# Fitting a helical minibinder to a Brevundimonas DUF6265 protein

The binder covers a surface of neighbouring strands, edged by loops, on a DUF6265 domain-containing protein from Brevundimonas. This surface mixes hydrophobic side chains with polar and charged ones. The binder has 64 residues, and its second helix lies against the strands, flanked by helices 1 and 3.

Target sequence: MPIIAALAAAAALAEPTAADLSWFSGYWLTCEDGQEVSETWSDPRGGLLAGHGMTLAGGRASFEMFRIAPHEGGVAYFAQPGGQPPVIFPATEVTATRAVFVNPENDFPQRITYTLDGDRLTARIDGQMNGQPQDMEWRYRKAELNARCPT

Starting binder: QYNVELDFPDEVSEELKELIRDSIQIYLKNGGSLIMHRFLYGLLKKAFGEDADEAFNKVANYEQ

In silico complex, binder last:
Amino acid sequence: MPIIAALAAAAALAEPTAADLSWFSGYWLTCEDGQEVSETWSDPRGGLLAGHGMTLAGGRASFEMFRIAPHEGGVAYFAQPGGQPPVIFPATEVTATRAVFVNPENDFPQRITYTLDGDRLTARIDGQMNGQPQDMEWRYRKAELNARCPT
Amino acid sequence: QYNVELDFPDEVSEELKELIRDSIQIYLKNGGSLIMHRFLYGLLKKAFGEDADEAFNKVANYEQ
């Protein structure tokens, strides 16, 4: 019964790598609610994706540097605002269309979730703020690099 | 910790006011992070409507 014995041997599940998140690559733009919000991500290079976000809202701009990089045998999302040390969110789920990154020790958010649907990418944050559940999401579309919201 | 005063409209619930105050603390503590900029501005739109830009400028212009 060699075929049945071979089917009983399960391969160990591989830890996620940056290559599993190649679907992040590109320029993502949303123009909702009086905000121009974008995220730009490299393709995977040397086990890493590098990116940045821009927000234009309230007559002001802000930006943040990101990376998805190796962390404790898997990958994590590193959020690095304005010259400060990064906040690290280890990945807890990675599929072809979904990535979940969690840091229970962060003040808010504790969870960042990206979901891909064709040329649409939804970024969701959630967690507790002073014991109260809070969430928000941004619905991006893939766009030409540096495209701007209509005026 | 960061003392930013906003003149909330009367119809804004105490729950939303408290959430905005807490969000301001996190926003300023994190050096104006992009995530908190997005989150806080969303709350300010709920509370202030078309006056949200003015409210956000009071937060963003806070001197430490």
């Amino acid at each position: 019964m060699p075929i049945i014995a071979a089917l009983a041997a399960a391969a160990a599940l591989a830890e996620p790598t940056a290559a599993d998140l190649s679907w992040f690559s590109g320029y993502w733009l949303t123009c909702e609610d009086g905000q121009e919000v974008s995220e730009t991500w490299s393709d995977p290079r040397g086990g890493l994706l590098a990116g940045h976000g821009m927000t234009l809202a309230g007559g002001r701009a802000s930006f943040e540097m990101f990376r998805i990089a190796p962390h404790e045998g898997g990958v994590a999302y590193f959020a690095q605002p304005g010259g400060q040390p990064p906040v690290i969110f280890p990945a807890t789920e990675v599929t072809a269309t979904r990535a979940v990154f969690v840091n229970p020790e962060n003040d808010f958010p504790q969870r960042i979730t990206y979901t891909l649907d064709g040329d649409r990418l939804t970024a969701r944050i959630d967690g507790q703020m002073n014991g109260q559940p809070q969430d928000m999401e941004w619905r991006y579309r893939k766009a030409e690099l540096n495209a701007r919201c209509p005026t | 910790q960061y003392n930013v005063e906003l003149d909330f409209p009367d119809e804004v619930s105490e729950e939303l006011k408290e959430l905005i105050r807490d969000s301001i603390q996190i926003y300023l503590k994190n050096g104006g992070s992009l995530i908190m900029h997005r989150f806080l501005y969303g709350l300010l739109k709920k509370a202030f409507g078309e006056d949200a830009d003015e409210a956000f400028n009071k937060v963003a212009n806070y001197e430490q």

All structures and binding changes here are computed, not measured. Each variant is compared with the parent sequence, the best design up to that point, and its edits carry forward only if predicted binding improves.

## The hydrophobic patch and the flanking helices

Is the F39L variant's binding stronger or weaker? Weaker, in the prediction. Phe39, on binder helix 2, packs against the target's Phe108, Ile125, Met129, Gln134 and Met136. Leucine keeps only Phe108 and Met136, which suggests that it is too small to span this largely hydrophobic patch.

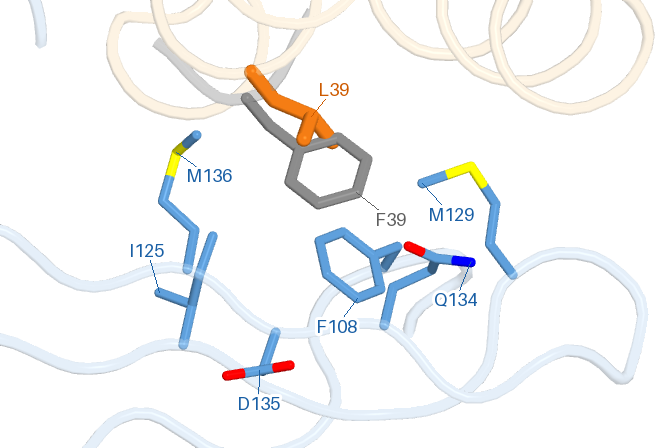
F39L beside Phe108, Ile125, Met129 and Met136, with the old side chain gray, the new one orange and target residues blue. In every panel, a dashed line is a polar contact in that particular model; the text follows the consensus of the predictions, so the two can differ.

Is F56N harmful or helpful? Neither, by the prediction. Phe56 on binder helix 3 rests against the target's Arg60, whereas asparagine finds no lasting contact. The ring's packing appears dispensable.

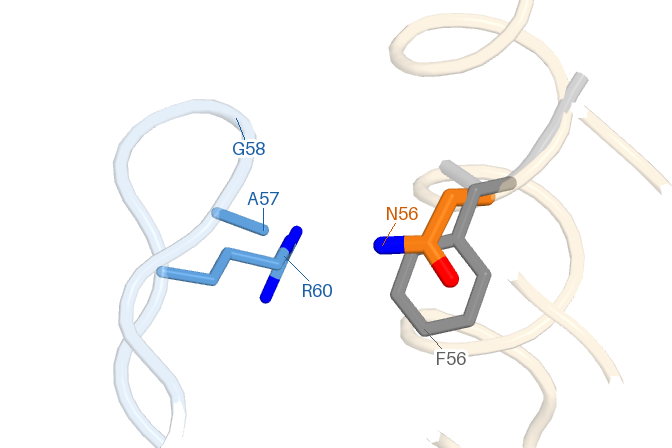
F56N near the target's Ala57, Gly58 and Arg60.

If we swap in N30L and G32N, does the binder hold on any differently? Yes, it is predicted to lose some hold. Binder position 30, on helix 1, only grazes the target near Pro81 and Gln84 before and after. Loop position 32 trades a faint touch on the target's Ser62 for others on Phe63, Pro81 and Gly82. These contacts do not explain the decline, and neither edit can be singled out.

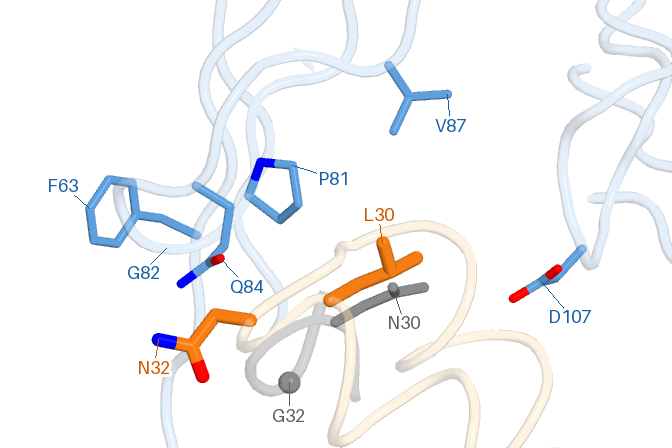
N30L and G32N near the target's Phe63, Pro81, Gln84 and Asp107.

K29L with N30Y: keep or toss? Toss, as predicted binding worsens. Lys29 on binder helix 1 forms a salt bridge with the target's Asp107, which uncharged leucine cannot replace. The new tyrosine merely brushes the surrounding target residues. The lost charge pair is a plausible cause, though either edit could contribute.

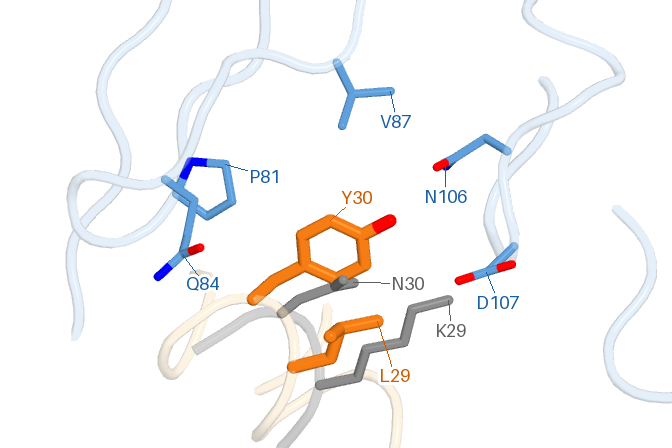
K29L and N30Y near the target's Gln84, Asn106 and Asp107.

Does Y41F with A60P make a stronger binder, a weaker one, or no change? No real change is predicted. Without its hydroxyl, the ring at position 41 on binder helix 2 still packs on the target's Gln35, Ala57 and Gly58. On helix 3, Pro60 replaces alanine's packing on the target's Arg60 with a backbone hydrogen bond. The binder's Asn57 and Asn61 lose their bonds to that arginine while His37 gains packing there, so gains and losses may cancel.

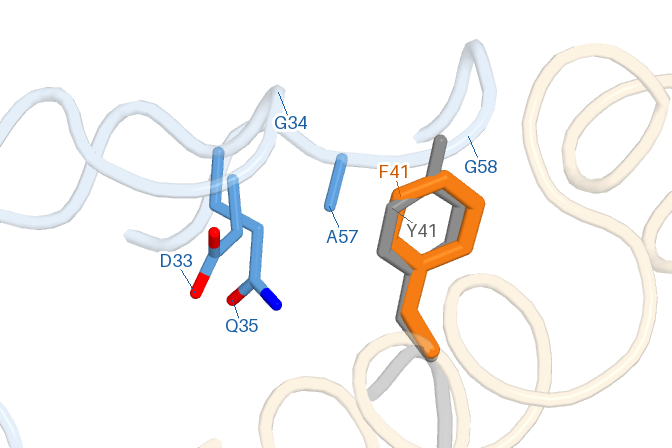
Y41F beside the target's Gln35, Ala57 and Gly58.

Stronger or weaker: which word fits F56I? Neither, since computed binding is about equal. Like asparagine, isoleucine loses the ring's contact with the target's Arg60. With polar and hydrophobic replacements both tolerated, binder position 56 seems to contribute little.

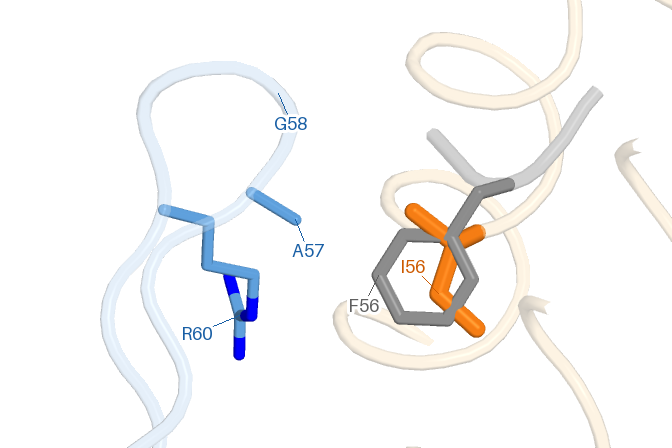
F56I near the target's Ala57, Gly58 and Arg60.

## The polar side of helix 2 and its neighbours

Does H37Q harm or help? It helps predicted binding and joins the parent sequence. His37 on binder helix 2 packs on the target's Thr55 and Ser62 and hydrogen-bonds to Ser62 and the Ala57 backbone. Glutamine keeps only the Ser62 bond. Elsewhere, the binder's Ile35 reaches Ile112, and its Arg38 and Asn57 gain bonds to the target backbone at Ser38 and Gly58. Although some other packing is lost, the flexible amide may let its neighbours settle better than the rigid ring does.

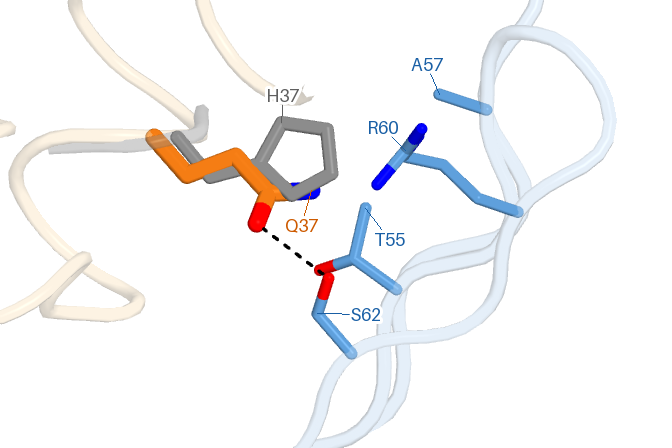
H37Q beside the target's Thr55, Ala57, Arg60 and Ser62.

Do R38L and D53L together change the binder's hold? Yes, the modelled hold weakens. Arg38 on binder helix 2 forms a salt bridge with the target's Glu39 and hydrogen-bonds to Thr55, Tyr140 and the Ser38 backbone. Leucine preserves only its packing on Val37 and Trp138. On helix 3, Leu53 adds the target's Ala57 to the existing Gly58 contact. The lost polar network is the likelier cause, but the edits are not separated.

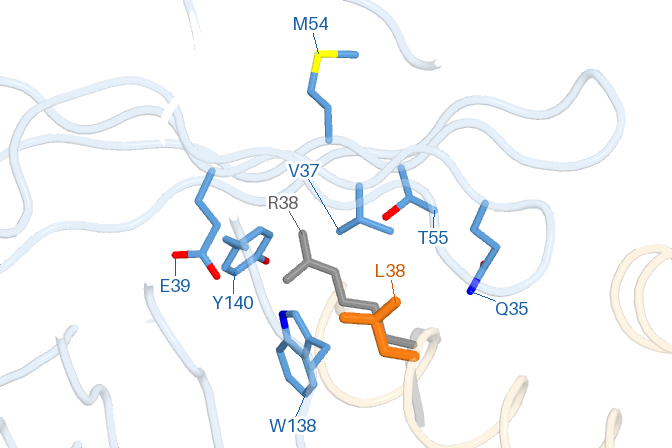
R38L among the target's Val37, Glu39, Thr55, Trp138 and Tyr140.

Keep or toss N61D, binding-wise? Either, since predicted binding is about the same, so the parent sequence stands. On binder helix 3, asparagine's hydrogen bond to the target's Arg60 becomes a salt bridge. Charge pairs near an interface edge compete with water, which may limit the benefit.

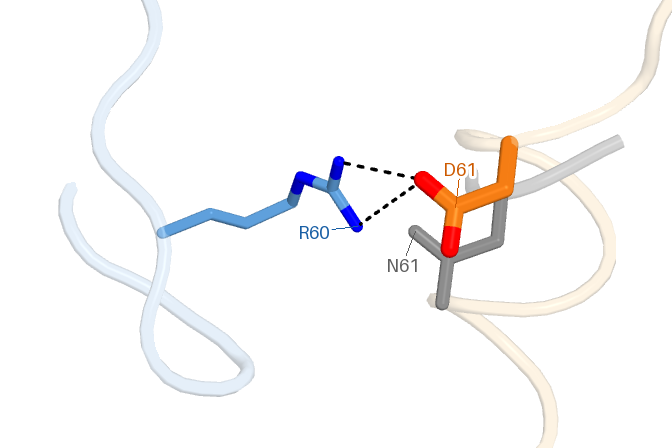
N61D beside the target's Arg60.

Where does L19M with R38E belong: stronger binder, weaker binder or no change? A much weaker binder, as modelled. On binder helix 1, Met19 keeps leucine's contact with the target's Gln134 but loses Met129. Glu38 hydrogen-bonds to the target's Gln35 and Thr55, yet loses the links to Glu39 and Tyr140. Placing a negative charge near Glu39 probably hurts, though the methionine may share the blame.

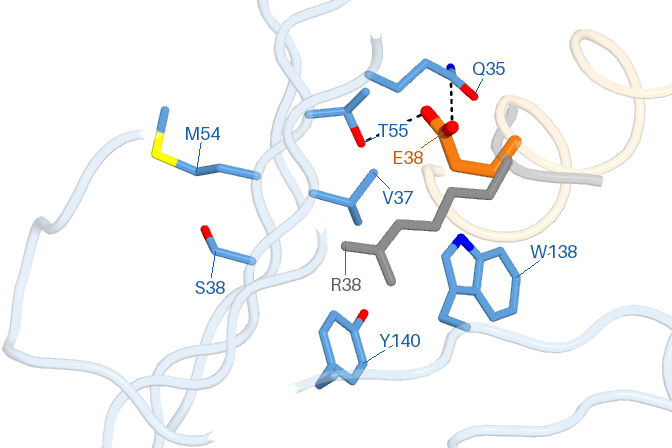
R38E among the target's Gln35, Thr55, Trp138 and Tyr140.

Is binding stronger or weaker with I26V? About equal, in the prediction. Valine on binder helix 1 packs on the target's Asp107 and Met129, as isoleucine does. Although the binder's Leu19 slips off Met129, the shorter branched side chain seems sufficient.

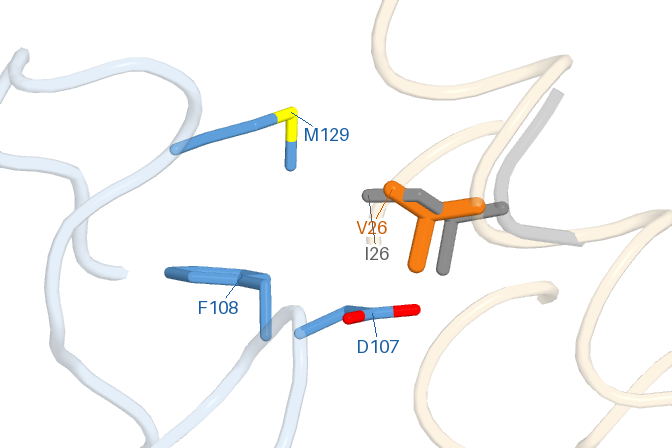
I26V beside the target's Asp107, Phe108 and Met129.

Is K45R with N61D harmful or helpful? Helpful, the prediction says, and both edits enter the parent sequence. Lys45 on binder helix 2 scarcely reaches the target's Asp33, whereas arginine packs against that acidic loop residue. Asp61 again pairs with the target's Arg60, and the binder's Arg38 gains a bond to the Met54 backbone. Since N61D alone makes little difference, the gain probably comes from K45R or from the combination.

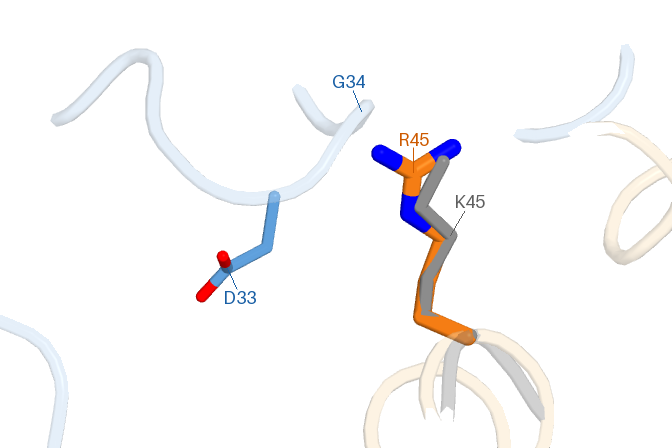
K45R beside the target's Asp33 and Gly34.

With Q37D swapped in, does the binder hold on differently? Yes, its predicted grip loosens. Aspartate still hydrogen-bonds to the target's Ser62, but the binder's Arg38 loses its bonds to the Ser38 and Met54 backbone. Histidine, glutamine and aspartate all reach Ser62, so that bond cannot explain their differences. A short, charged side chain may support the neighbouring arginine less well than glutamine.

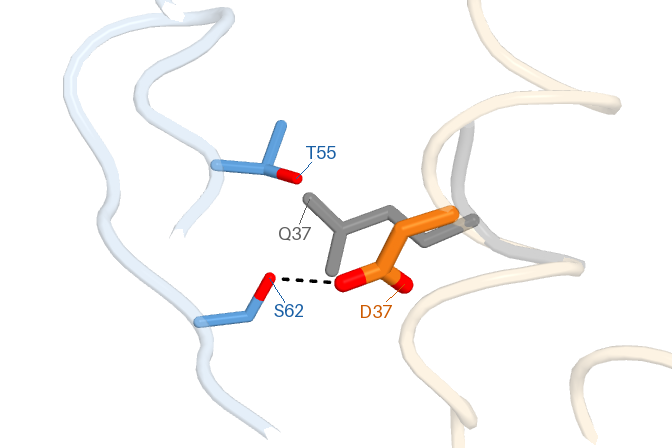
Q37D beside the target's Thr55 and Ser62.

R38F plus F39N: worth keeping, or one to toss? Toss, because computed binding is far worse. Phe38 loses all of arginine's polar links and packs on the target's Met136. Asn39 also touches Met136 and hydrogen-bonds to Gln35, but leaves the rest of the hydrophobic patch. The binder shifts position, with Leu34 coming off the target's Ser62 and Phe63. Each edit appears to mismatch its site, and their separate costs are unknown.

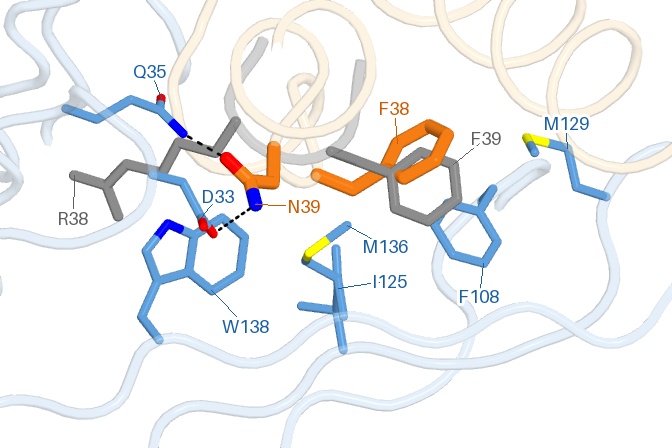
R38F and F39N among the target's Gln35, Phe108, Met136 and Trp138.

## Around the rim and back across the strands

Sort N30S: stronger binder, weaker binder or no change? A stronger binder is predicted, and the parent sequence takes the edit. In the parent, the binder's Asn30 hydrogen-bonds to the target's Asp107. Serine gives this up and only skims Pro81 and Gln84, while the binder's Asn57 gains packing on Arg60. The contacts offer no clear explanation. A small residue may fit best here, although the bulkier leucine and tyrosine appear only alongside other edits.

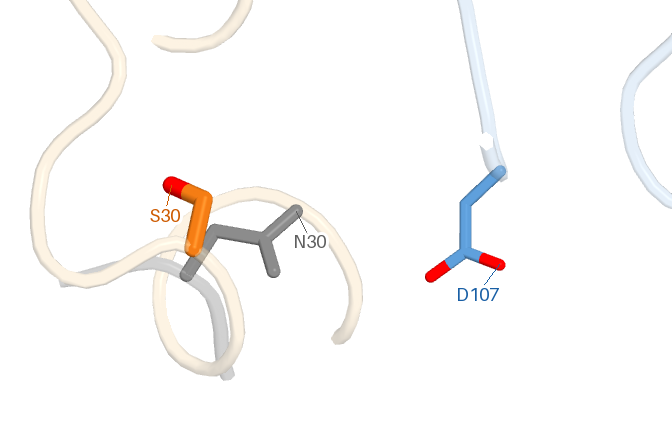
N30S near the target's Asp107.

Which word suits binding with R38A and A60G, stronger or weaker? Weaker by a wide margin, as computed. The binder's Ala38 retains only a contact with the target's Trp138, and its Gly60 hardly meets Arg60. Losing the arginine's network probably dominates, but glycine also removes packing and may loosen helix 3.

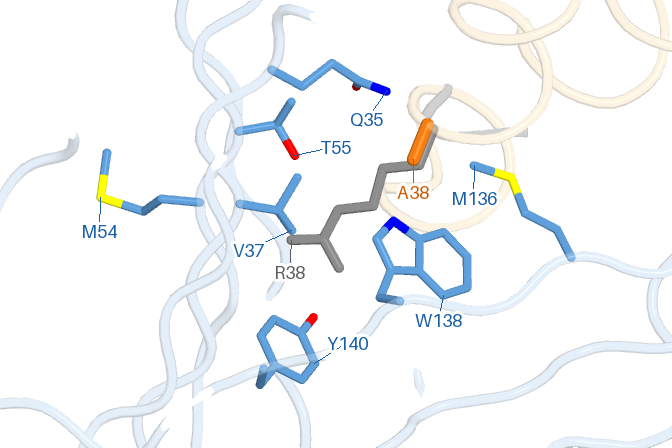
R38A among the target's Val37, Thr55, Trp138 and Tyr140.

Does E18Q do harm or good? Neither, according to the prediction. Position 18 on binder helix 1 makes no lasting target contact as glutamate or glutamine, so its charge seems unimportant to the interface.

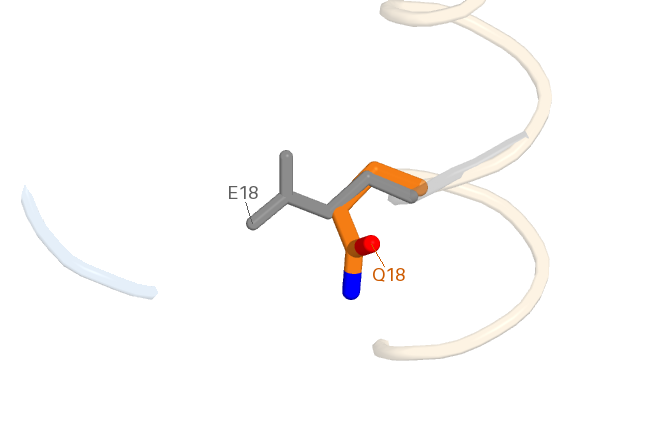
E18Q, with no target residue close enough to be drawn.

If E5P goes in, does the hold change? Not really, as the modelled hold stays much the same. This binder loop position has no persistent target contact before or after, which probably explains why even rigid proline is tolerated.

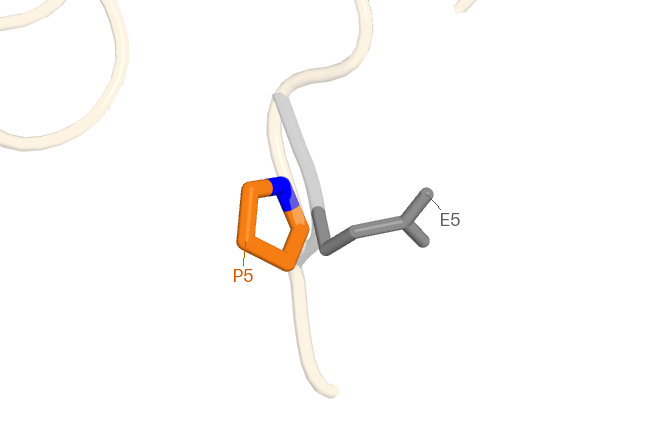
E5P, with no target residue near enough to show.

D61W: keep or toss? Toss, since binding is expected to worsen. Tryptophan gives up the salt bridge to the target's Arg60 and finds no stable contact of its own. The binder's Asn57 also loses its hold on that arginine. Asparagine and aspartate perform alike at position 61, suggesting that a compact polar residue matters more than the charge.

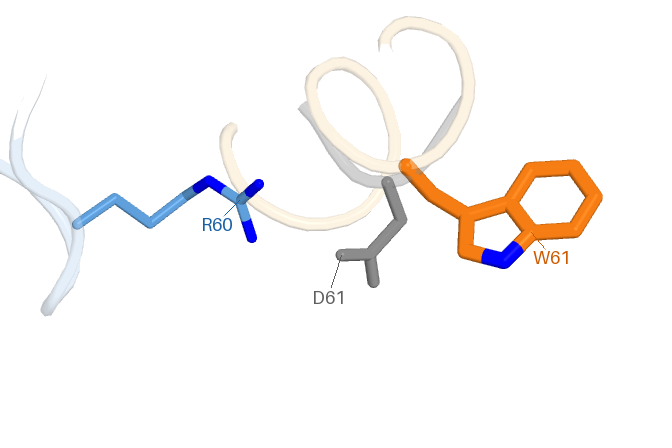
D61W near the target's Arg60.

## What this target wants from a binder

The best design carries N30S, H37Q, K45R and N61D. Its predicted binding is far better than the starting design's, and its interface is modelled with confidence.

Final binder: QYNVELDFPDEVSEELKELIRDSIQIYLKSGGSLIMQRFLYGLLRKAFGEDADEAFNKVADYEQ

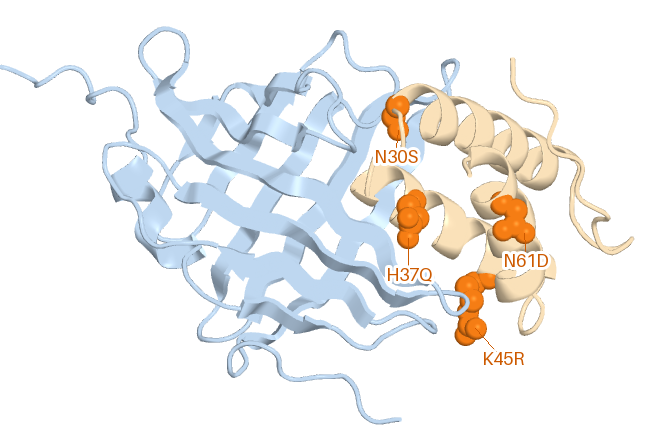
The whole final complex, with the target pale blue, the binder pale orange and the side chains that differ from the start as orange spheres.

The predictions favor an interface built on binder helix 2. Position 39 suits a large aromatic side chain spanning the target's Phe108, Ile125, Met129 and Met136. Position 38 suits arginine, which packs on Val37 and Trp138 while bonding to Glu39, Thr55 and Tyr140. Every variant replacing it fares worse, although each carries a second edit. Position 37 does best with neutral glutamine facing Ser62. The binder's Leu34 and Ile35 add hydrophobic packing, but no variant tests them.

Around this core, the predictions lean toward positive binder residues at 29 and 45, facing the target's Asp107 and Asp33, though neither is tested alone. They also favor serine at 30 and asparagine or aspartate at 61, facing Arg60. Binder positions 5, 18, 26 and 56 tolerate the replacements tried. The changes they argue against are shrinking the ring at 39, removing or reversing the charge at 38, placing aspartate at 37, and putting a bulky hydrophobic side chain at 61 or, less certainly, at 30.